# Shaping a helical minibinder for UPF0122 protein D4A81_06075

Our target was UPF0122 protein D4A81_06075, from Eubacteriales: MENNDIEKYINQGILYDFYGKLLTGHQQRIYEDVVFNDLSLSEIAENEGISRQGVSDLIKRCNKSLVSYEEKLGLIKKFDETKSYVKEIQKIVKIYQDTKNEELISKIEELSFKILDV

We started from this 88-residue minibinder: SRRRERRERREIALLFLILFLGQEAAKAKDKEERREYLLLLLELYINLKNSDDDNPRYPAYRDFIAFIILKFADDDDPDIVEIIKENQ

Backbone model:
Amino acid sequence: MENNDIEKYINQGILYDFYGKLLTGHQQRIYEDVVFNDLSLSEIAENEGISRQGVSDLIKRCNKSLVSYEEKLGLIKKFDETKSYVKEIQKIVKIYQDTKNEELISKIEELSFKILDV
Amino acid sequence: SRRRERRERREIALLFLILFLGQEAAKAKDKEERREYLLLLLELYINLKNSDDDNPRYPAYRDFIAFIILKFADDDDPDIVEIIKENQ
Repeated sequence: MENNDIEKYINQGILYDFYGKLLTGHQQRIYEDVVFNDLSLSEIAENEGISRQGVSDLIKRCNKSLVSYEEKLGLIKKFDETKSYVKEIQKIVKIYQDTKNEELISKIEELSFKILDV
Repeated sequence: SRRRERRERREIALLFLILFLGQEAAKAKDKEERREYLLLLLELYINLKNSDDDNPRYPAYRDFIAFIILKFADDDDPDIVEIIKENQ
């Protein structure tokens, strides 16, 4: 099986799910179209007013950025270890949005330290 | 569903980005490294503000990013602070 090299690559979709918001809006739009929306490079190039090579080069640059963020931050690796803490934060954030109770910030900070200790 | 799972994963990843970029800014060895992480936090803030996603938690996430930026920015980052204050 030649899957050893493929298994060293974290899935494009997963990388984008974690780090896509660090890309520009232009990069996000094109990356979504290629990876999740099944548009051809020709369709995207036409829509964006750039060449097919320009789309391909942008995706290549985006992939390099996404990989480098995982090398620096390791968030995908940490994901399964911290899920329950993050889900609790999401619940408290919703209450904070409704009430603006500043004491909830302290609870979020406490849970954040638990995530960071993983 | 796969679409619900992807949406959930992306929101968890967003919270991770906010927390870990904030931690890296706090741990930065010098002003230039700290500013690098503050700029990534700012990019994240702007992308959330401009997002078509109507996630009800995004305003609170933007508030948390702004809090972190204002906590760690200093006199050498007045441009970042100005952008945050203009967009709150």

The site was largely helical. It offered charged side chains at Asp17, Lys21, Glu32 and Lys72, and nonpolar surface around Phe18, Tyr19, Leu22 and Leu75. The binder's first two helices lay against it, with the first and third also reaching toward the target's C-terminal end.

Everything we say about structures and binding was computed rather than measured. Each candidate added one or two swaps to the best design so far, which we call the parent.

## The helices facing the target

A quick pass on F20A suggested that it helped predicted binding. In the binder's first helix, Phe20 had rested against the target's Leu75, Lys78, Ile115 and Leu116, whereas alanine reached only Leu75. The binder shifted, and its Leu48 met target Lys21, while its Glu8 and Ile12 let go of target Lys87, Phe79 and Val86. Perhaps removing the ring allowed a better overall seating. This candidate became the parent.

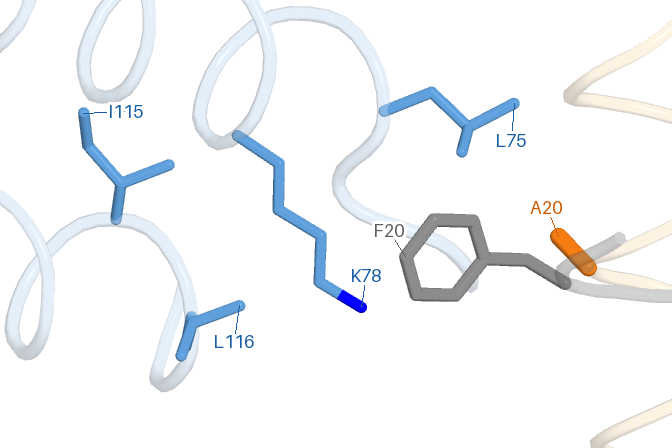
F20A, with the old side chain gray, the new one orange, and target Leu75, Lys78, Ile115 and Leu116 blue. Throughout, dashed lines are the polar contacts of just the one model drawn; the text follows the consensus of the predictions, so the two can differ.

When the binder acquired N47Y, the modelled complex was far less stable, and we kept the parent. Asn47, in the second helix, had hydrogen-bonded to the backbone of target Lys21 and Leu23. Tyrosine merely leaned on Lys21, and the binder moved, separating its Leu48 from that lysine. A compact amide can both donate and accept hydrogen bonds, in a geometry the large ring probably could not reproduce.

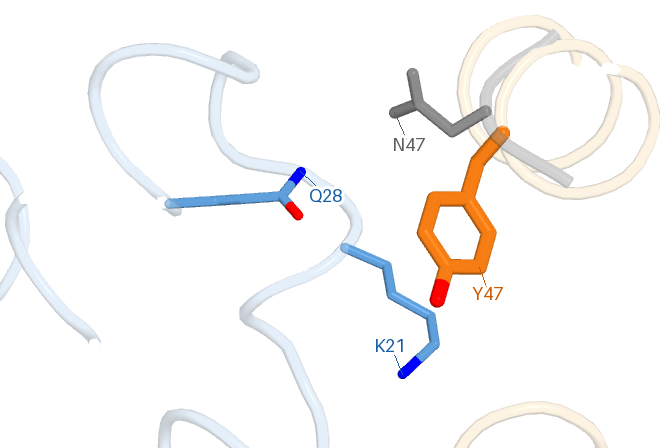
N47Y near target Lys21 and Gln28, with the old binder laid onto the new pose.

With R10K/L40S, the binder was predicted to bind far less readily, so neither swap stayed. In the first helix, Arg10 had formed salt bridges with target Asp17 and Glu32 and lain against Tyr16 and Phe36; lysine only touched Asp17. In the second, Leu40 had met target Tyr69, while serine just grazed Leu22. The pose also changed. Losing either arginine's broad charged group or leucine's nonpolar bulk could have been responsible.

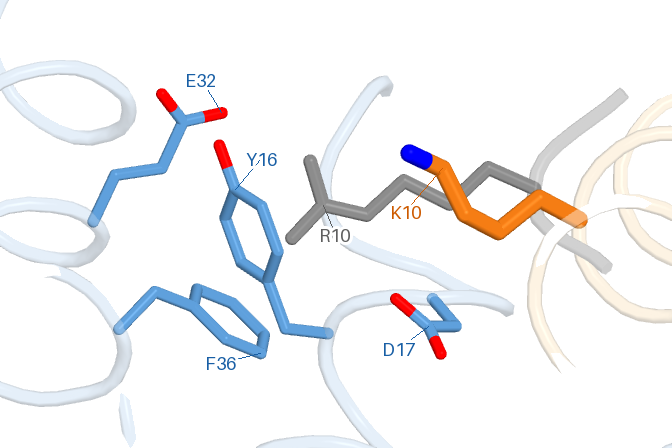
R10K with target Tyr16, Asp17, Glu32 and Phe36.

A13Q, compared with the parent, produced looser predicted binding and was dropped. The binder's Ala13 had sat against target Phe18, and glutamine touched Asp17 as well. The added contact did not pay, possibly because a long polar side chain crowded a close approach between helices.

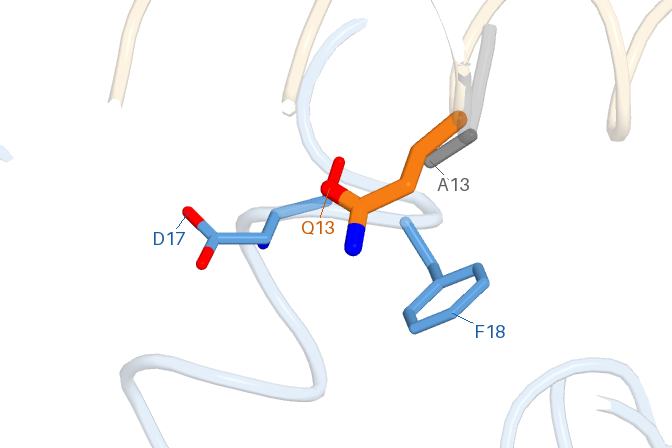
A13Q beside target Asp17 and Phe18.

On a first look, L17A seemed to hurt predicted binding badly, and the parent stood. Leu17, in the first helix, had nestled among target Tyr19, Leu22 and Leu75. Alanine only brushed Phe18 and Leu75, and as the binder shifted, its Ala20 and Leu40 lost target Leu75 and Tyr69, respectively. A methyl group was probably too small to fill this hydrophobic patch.

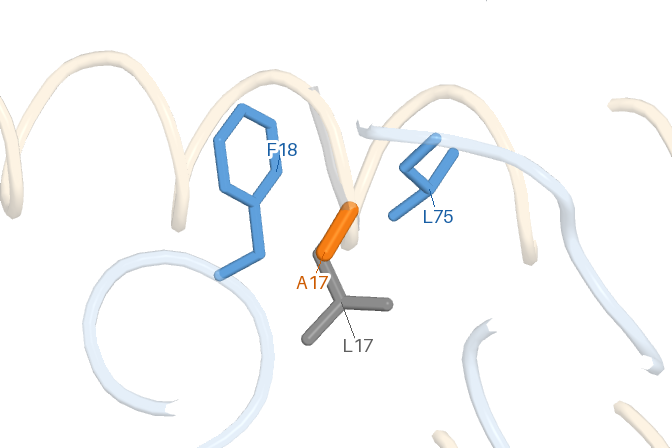
L17A near target Phe18 and Leu75, with the old binder superimposed on the new pose.

## Around the target's Lys21 and Leu22

Once the binder took on L44H, the complex was expected to be much less stable, and we discarded the swap. Both side chains lay against target Lys21 from the second helix, and binder Phe16 even gained target Phe79, so the contacts did not explain the drop. Histidine's polar ring may have suited the lysine's hydrocarbon stem poorly.

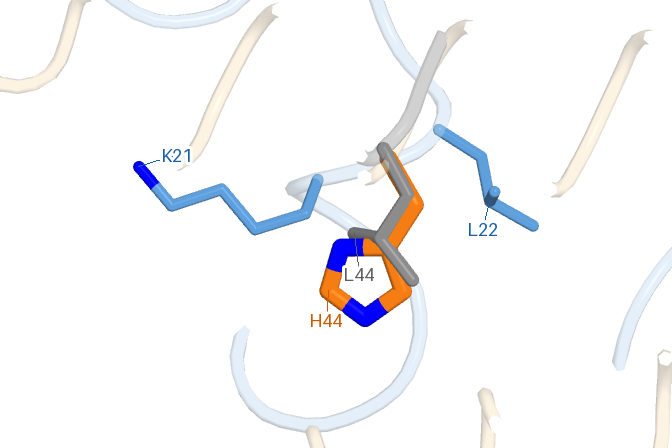
L44H near target Lys21 and Leu22, with the old binder laid onto the new pose.

Carrying Y58A, the binder bound less readily in the prediction, so the parent remained. Tyr58, in the third helix, had only skimmed target Lys21, and alanine made no lasting contact. Binder Leu14 also lost that lysine. The tyrosine might have supported the binder's own fold, though the contacts left the cause open.

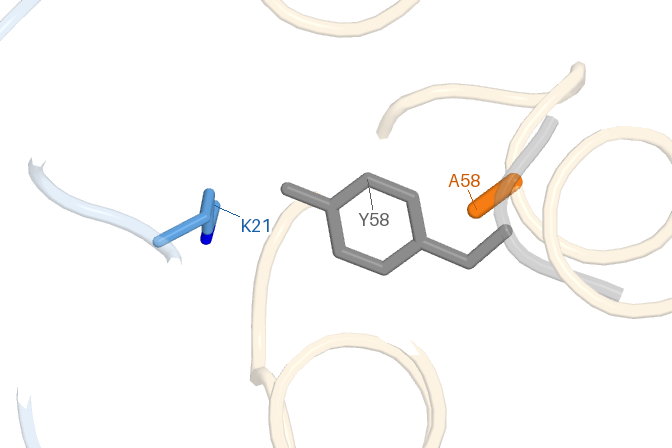
Y58A with target Lys21.

Set against the parent, L17V/L48Y gave far looser computed binding and was rejected. Binder Val17 kept target Tyr19 and Leu75 but no longer reached Leu22. Binder Tyr48 rested on target Lys21 as leucine had, while binder Leu14 lost that contact. Valine's shorter reach was a plausible cause, echoing L17A, but we could not separate it from the tyrosine's added bulk.

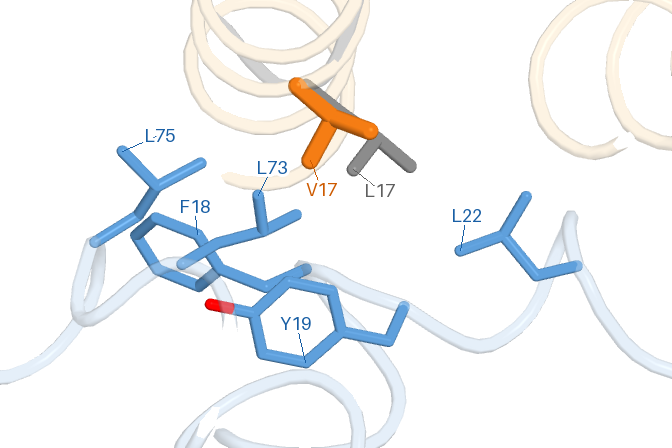
L17V among target Phe18, Tyr19, Leu22, Leu73 and Leu75.

A quick check of L44I suggested it was neutral for predicted binding, so we retained leucine. Isoleucine kept target Lys21 and added Leu22, which binder Leu40 now touched too. Taken with the histidine result, this implied that position 44 favored an aliphatic side chain and tolerated different branching.

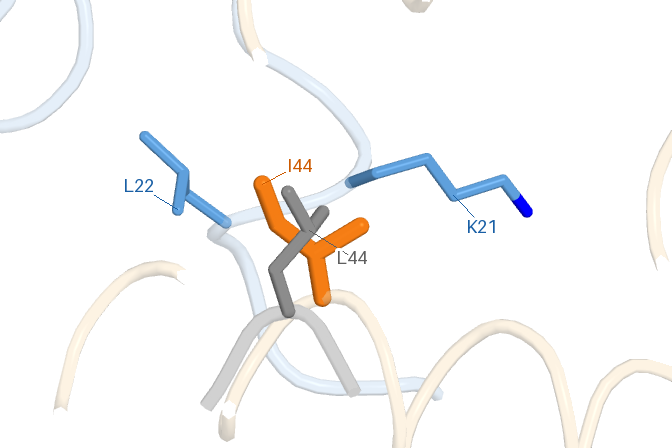
L44I beside target Lys21 and Leu22.

## Along the binder's first helix

With L15S in place, the modelled complex became more stable, and this candidate became the parent. Binder Leu15 had touched target Val86 and Ile89 in the starting design, but by now it had no steady partner, and serine found none either. Binder Leu14 lost target Lys21. The contacts did not account for the gain, although a polar side chain may have suited a position outside the interface.

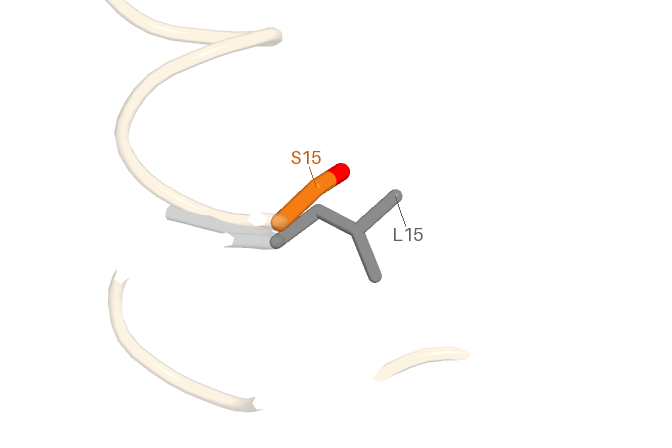
L15S, with no target residue close enough to be drawn.

Given L21R, the binder was expected to bind far less readily, and the swap went no further. The binder's Leu21 had lain against target Leu73. With arginine, the binder could not be placed reliably, so we had no new contacts to interpret. Putting a charge into a nonpolar contact was one likely cost.

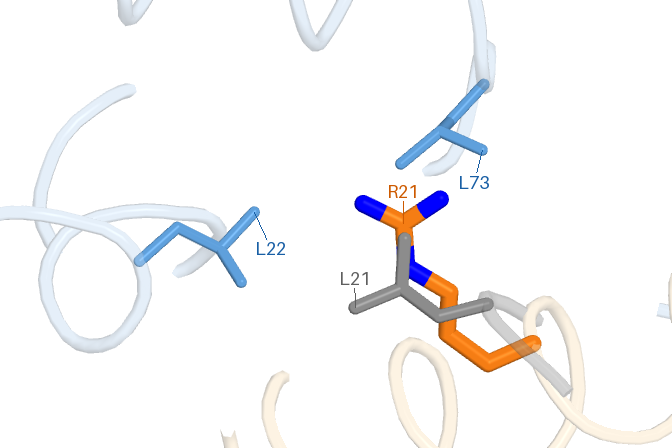
L21R near target Leu22 and Leu73.

F16Q/E82R, relative to the parent, produced tighter predicted binding, and both swaps were carried forward. Binder Gln16 touched target Leu75 just as phenylalanine had, while position 82, in the fourth helix, had no steady target contact before or after. Elsewhere, binder Leu44 gained target Leu22, and target Lys21 gained a hydrogen bond from binder Ser51 and a salt bridge from binder Asp53. The fit may have adjusted subtly, but neither swap could take the credit alone.

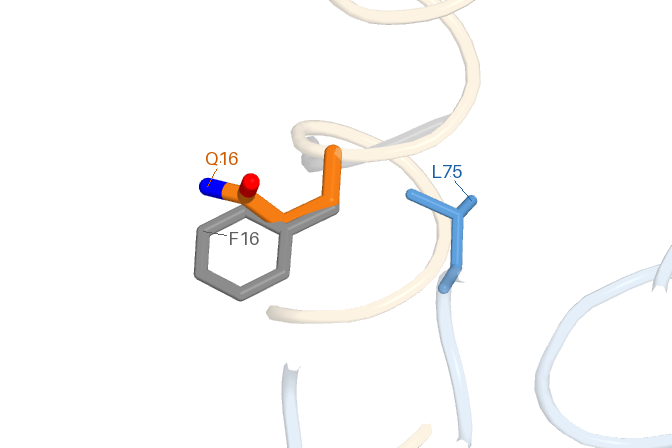
F16Q beside target Leu75.

## The polar contacts and their neighbors

At a glance, E43T seemed to leave predicted binding about the same, and we did not adopt it. Glu43, in the second helix, had grazed target Leu22 and Thr24. Threonine, which carries a methyl group, settled against Leu22 without evident benefit.

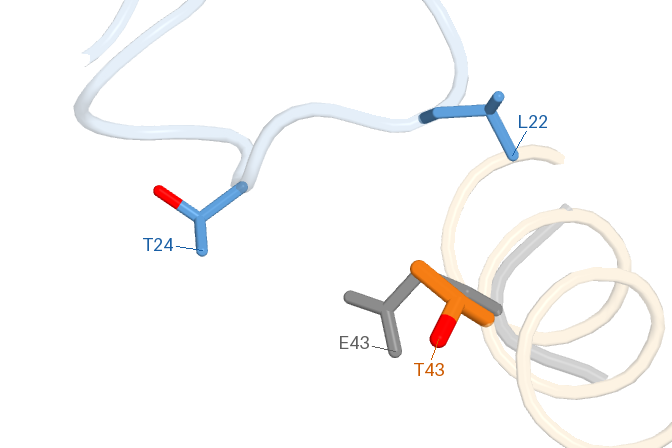
E43T with target Leu22 and Thr24.

When the binder acquired E24R, the computed complex was about as stable as before, leaving the parent in place. Glu24, in the first helix, had scarcely reached target Leu73. Arginine lay against it and hydrogen-bonded to the backbone of target Lys72. Binder Tyr37 also gained Lys72, but binder Ala20 lost target Leu75, so gains and losses may have cancelled.

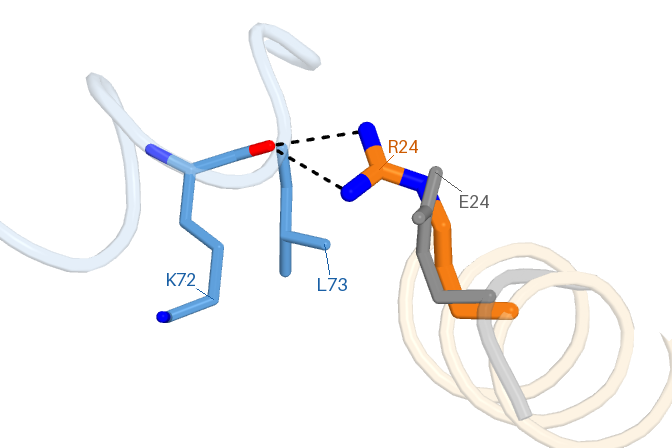
E24R beside target Lys72 and Leu73.

Bearing D53N, the binder was predicted to bind much as before, and the parent stayed. Removing the charge from this loop residue ended its salt bridge with target Lys21, and binder Ser51 lost its hydrogen bond there too. Those links apparently contributed little, as often happens where water competes for polar groups.

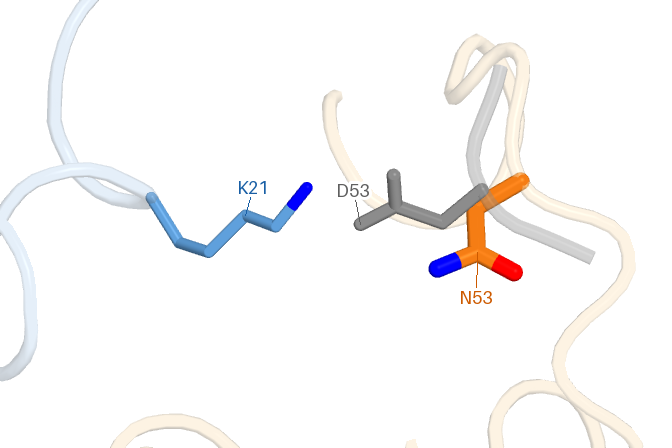
D53N with target Lys21.

N47D, compared with the parent, gave looser modelled binding and was set aside. Aspartate formed a salt bridge with target Lys21 but gave up asparagine's hydrogen bonds to the backbone of Lys21 and Leu23. The binder's Glu36, Leu44 and Ser51 also lost their respective links to target Lys72, Leu22 and Lys21. Aspartate matches asparagine in size but lacks its side-chain donor, so this result, like the tyrosine one, pointed to the backbone bonds.

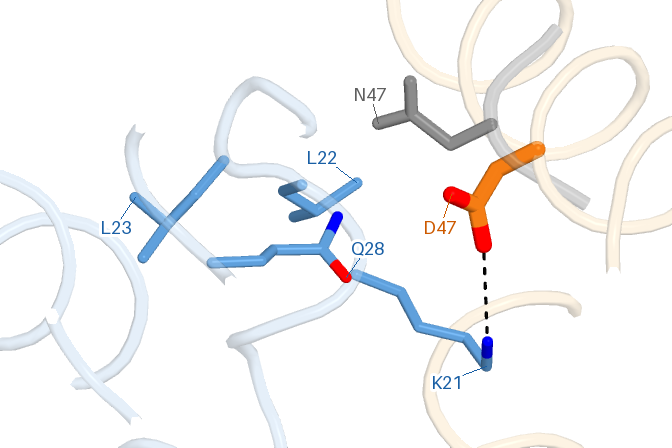
N47D among target Lys21, Leu22, Leu23 and Gln28.

A quick pass on A13G/E24R suggested no real change in predicted binding, and neither swap was kept. Binder Gly13 only brushed target Asp17 and Phe18, binder Arg24 again met target Lys72 and Leu73, and binder Leu48 gained target Lys21. Since E24R alone had been neutral, glycine appeared tolerable where glutamine had been costly.

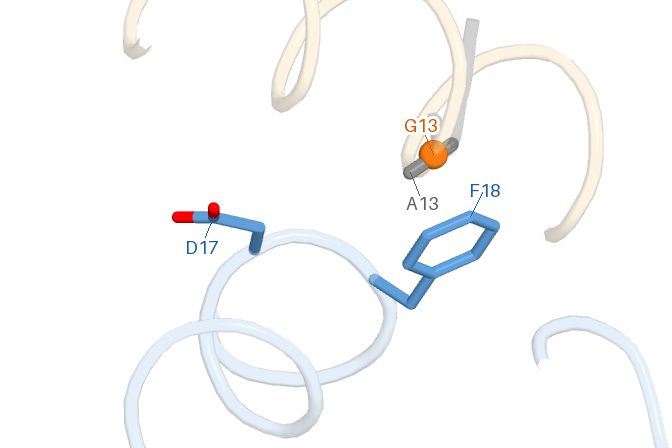
A13G beside target Asp17 and Phe18.

## The interface as a whole

The best design carried L15S/F16Q/F20A/E82R, and its sequence was: SRRRERRERREIALSQLILALGQEAAKAKDKEERREYLLLLLELYINLKNSDDDNPRYPAYRDFIAFIILKFADDDDPDIVRIIKENQ

It was predicted to bind far better than the starting design, and its interface was modelled with confidence.

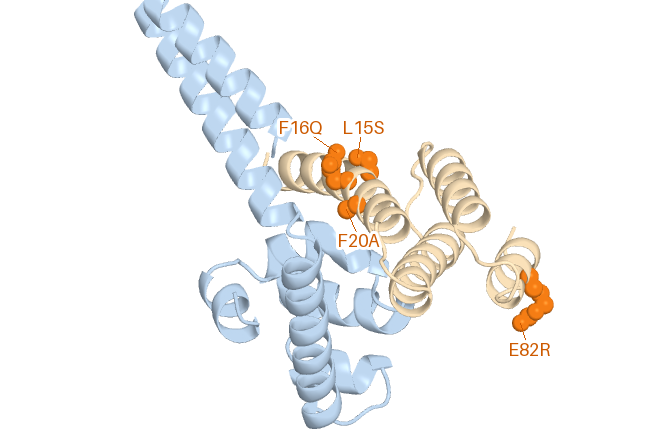
The final complex, with the target pale blue, the binder pale orange, and side chains that differ from the start as orange spheres.

So what did this target want from a binder? The predictions favored aliphatic side chains across its nonpolar surface: binder Leu17 against target Tyr19, Leu22 and Leu75, binder Leu21 against target Leu73, and leucine or isoleucine at position 44 against target Lys21 and Leu22. Beside these, they favored Asn47 bonding to the target's backbone. They also supported keeping Arg10 by target Asp17 and Glu32, and Leu40 by target Leu22 and Tyr69, although those two were only changed together.

Along the binder's first helix, the predictions preferred small residues at positions 13 and 20 and serine at 15, while glutamine at 16 was favored in combination with Arg82. Contacts added at positions 24 and 43, or removed at 53, made little difference. The changes to avoid in the binder, on this computed evidence, were shortening Leu17, putting a charge at 21 or a polar ring at 44, enlarging Ala13, trimming Tyr58, and trading away the amide of Asn47, even for a salt bridge.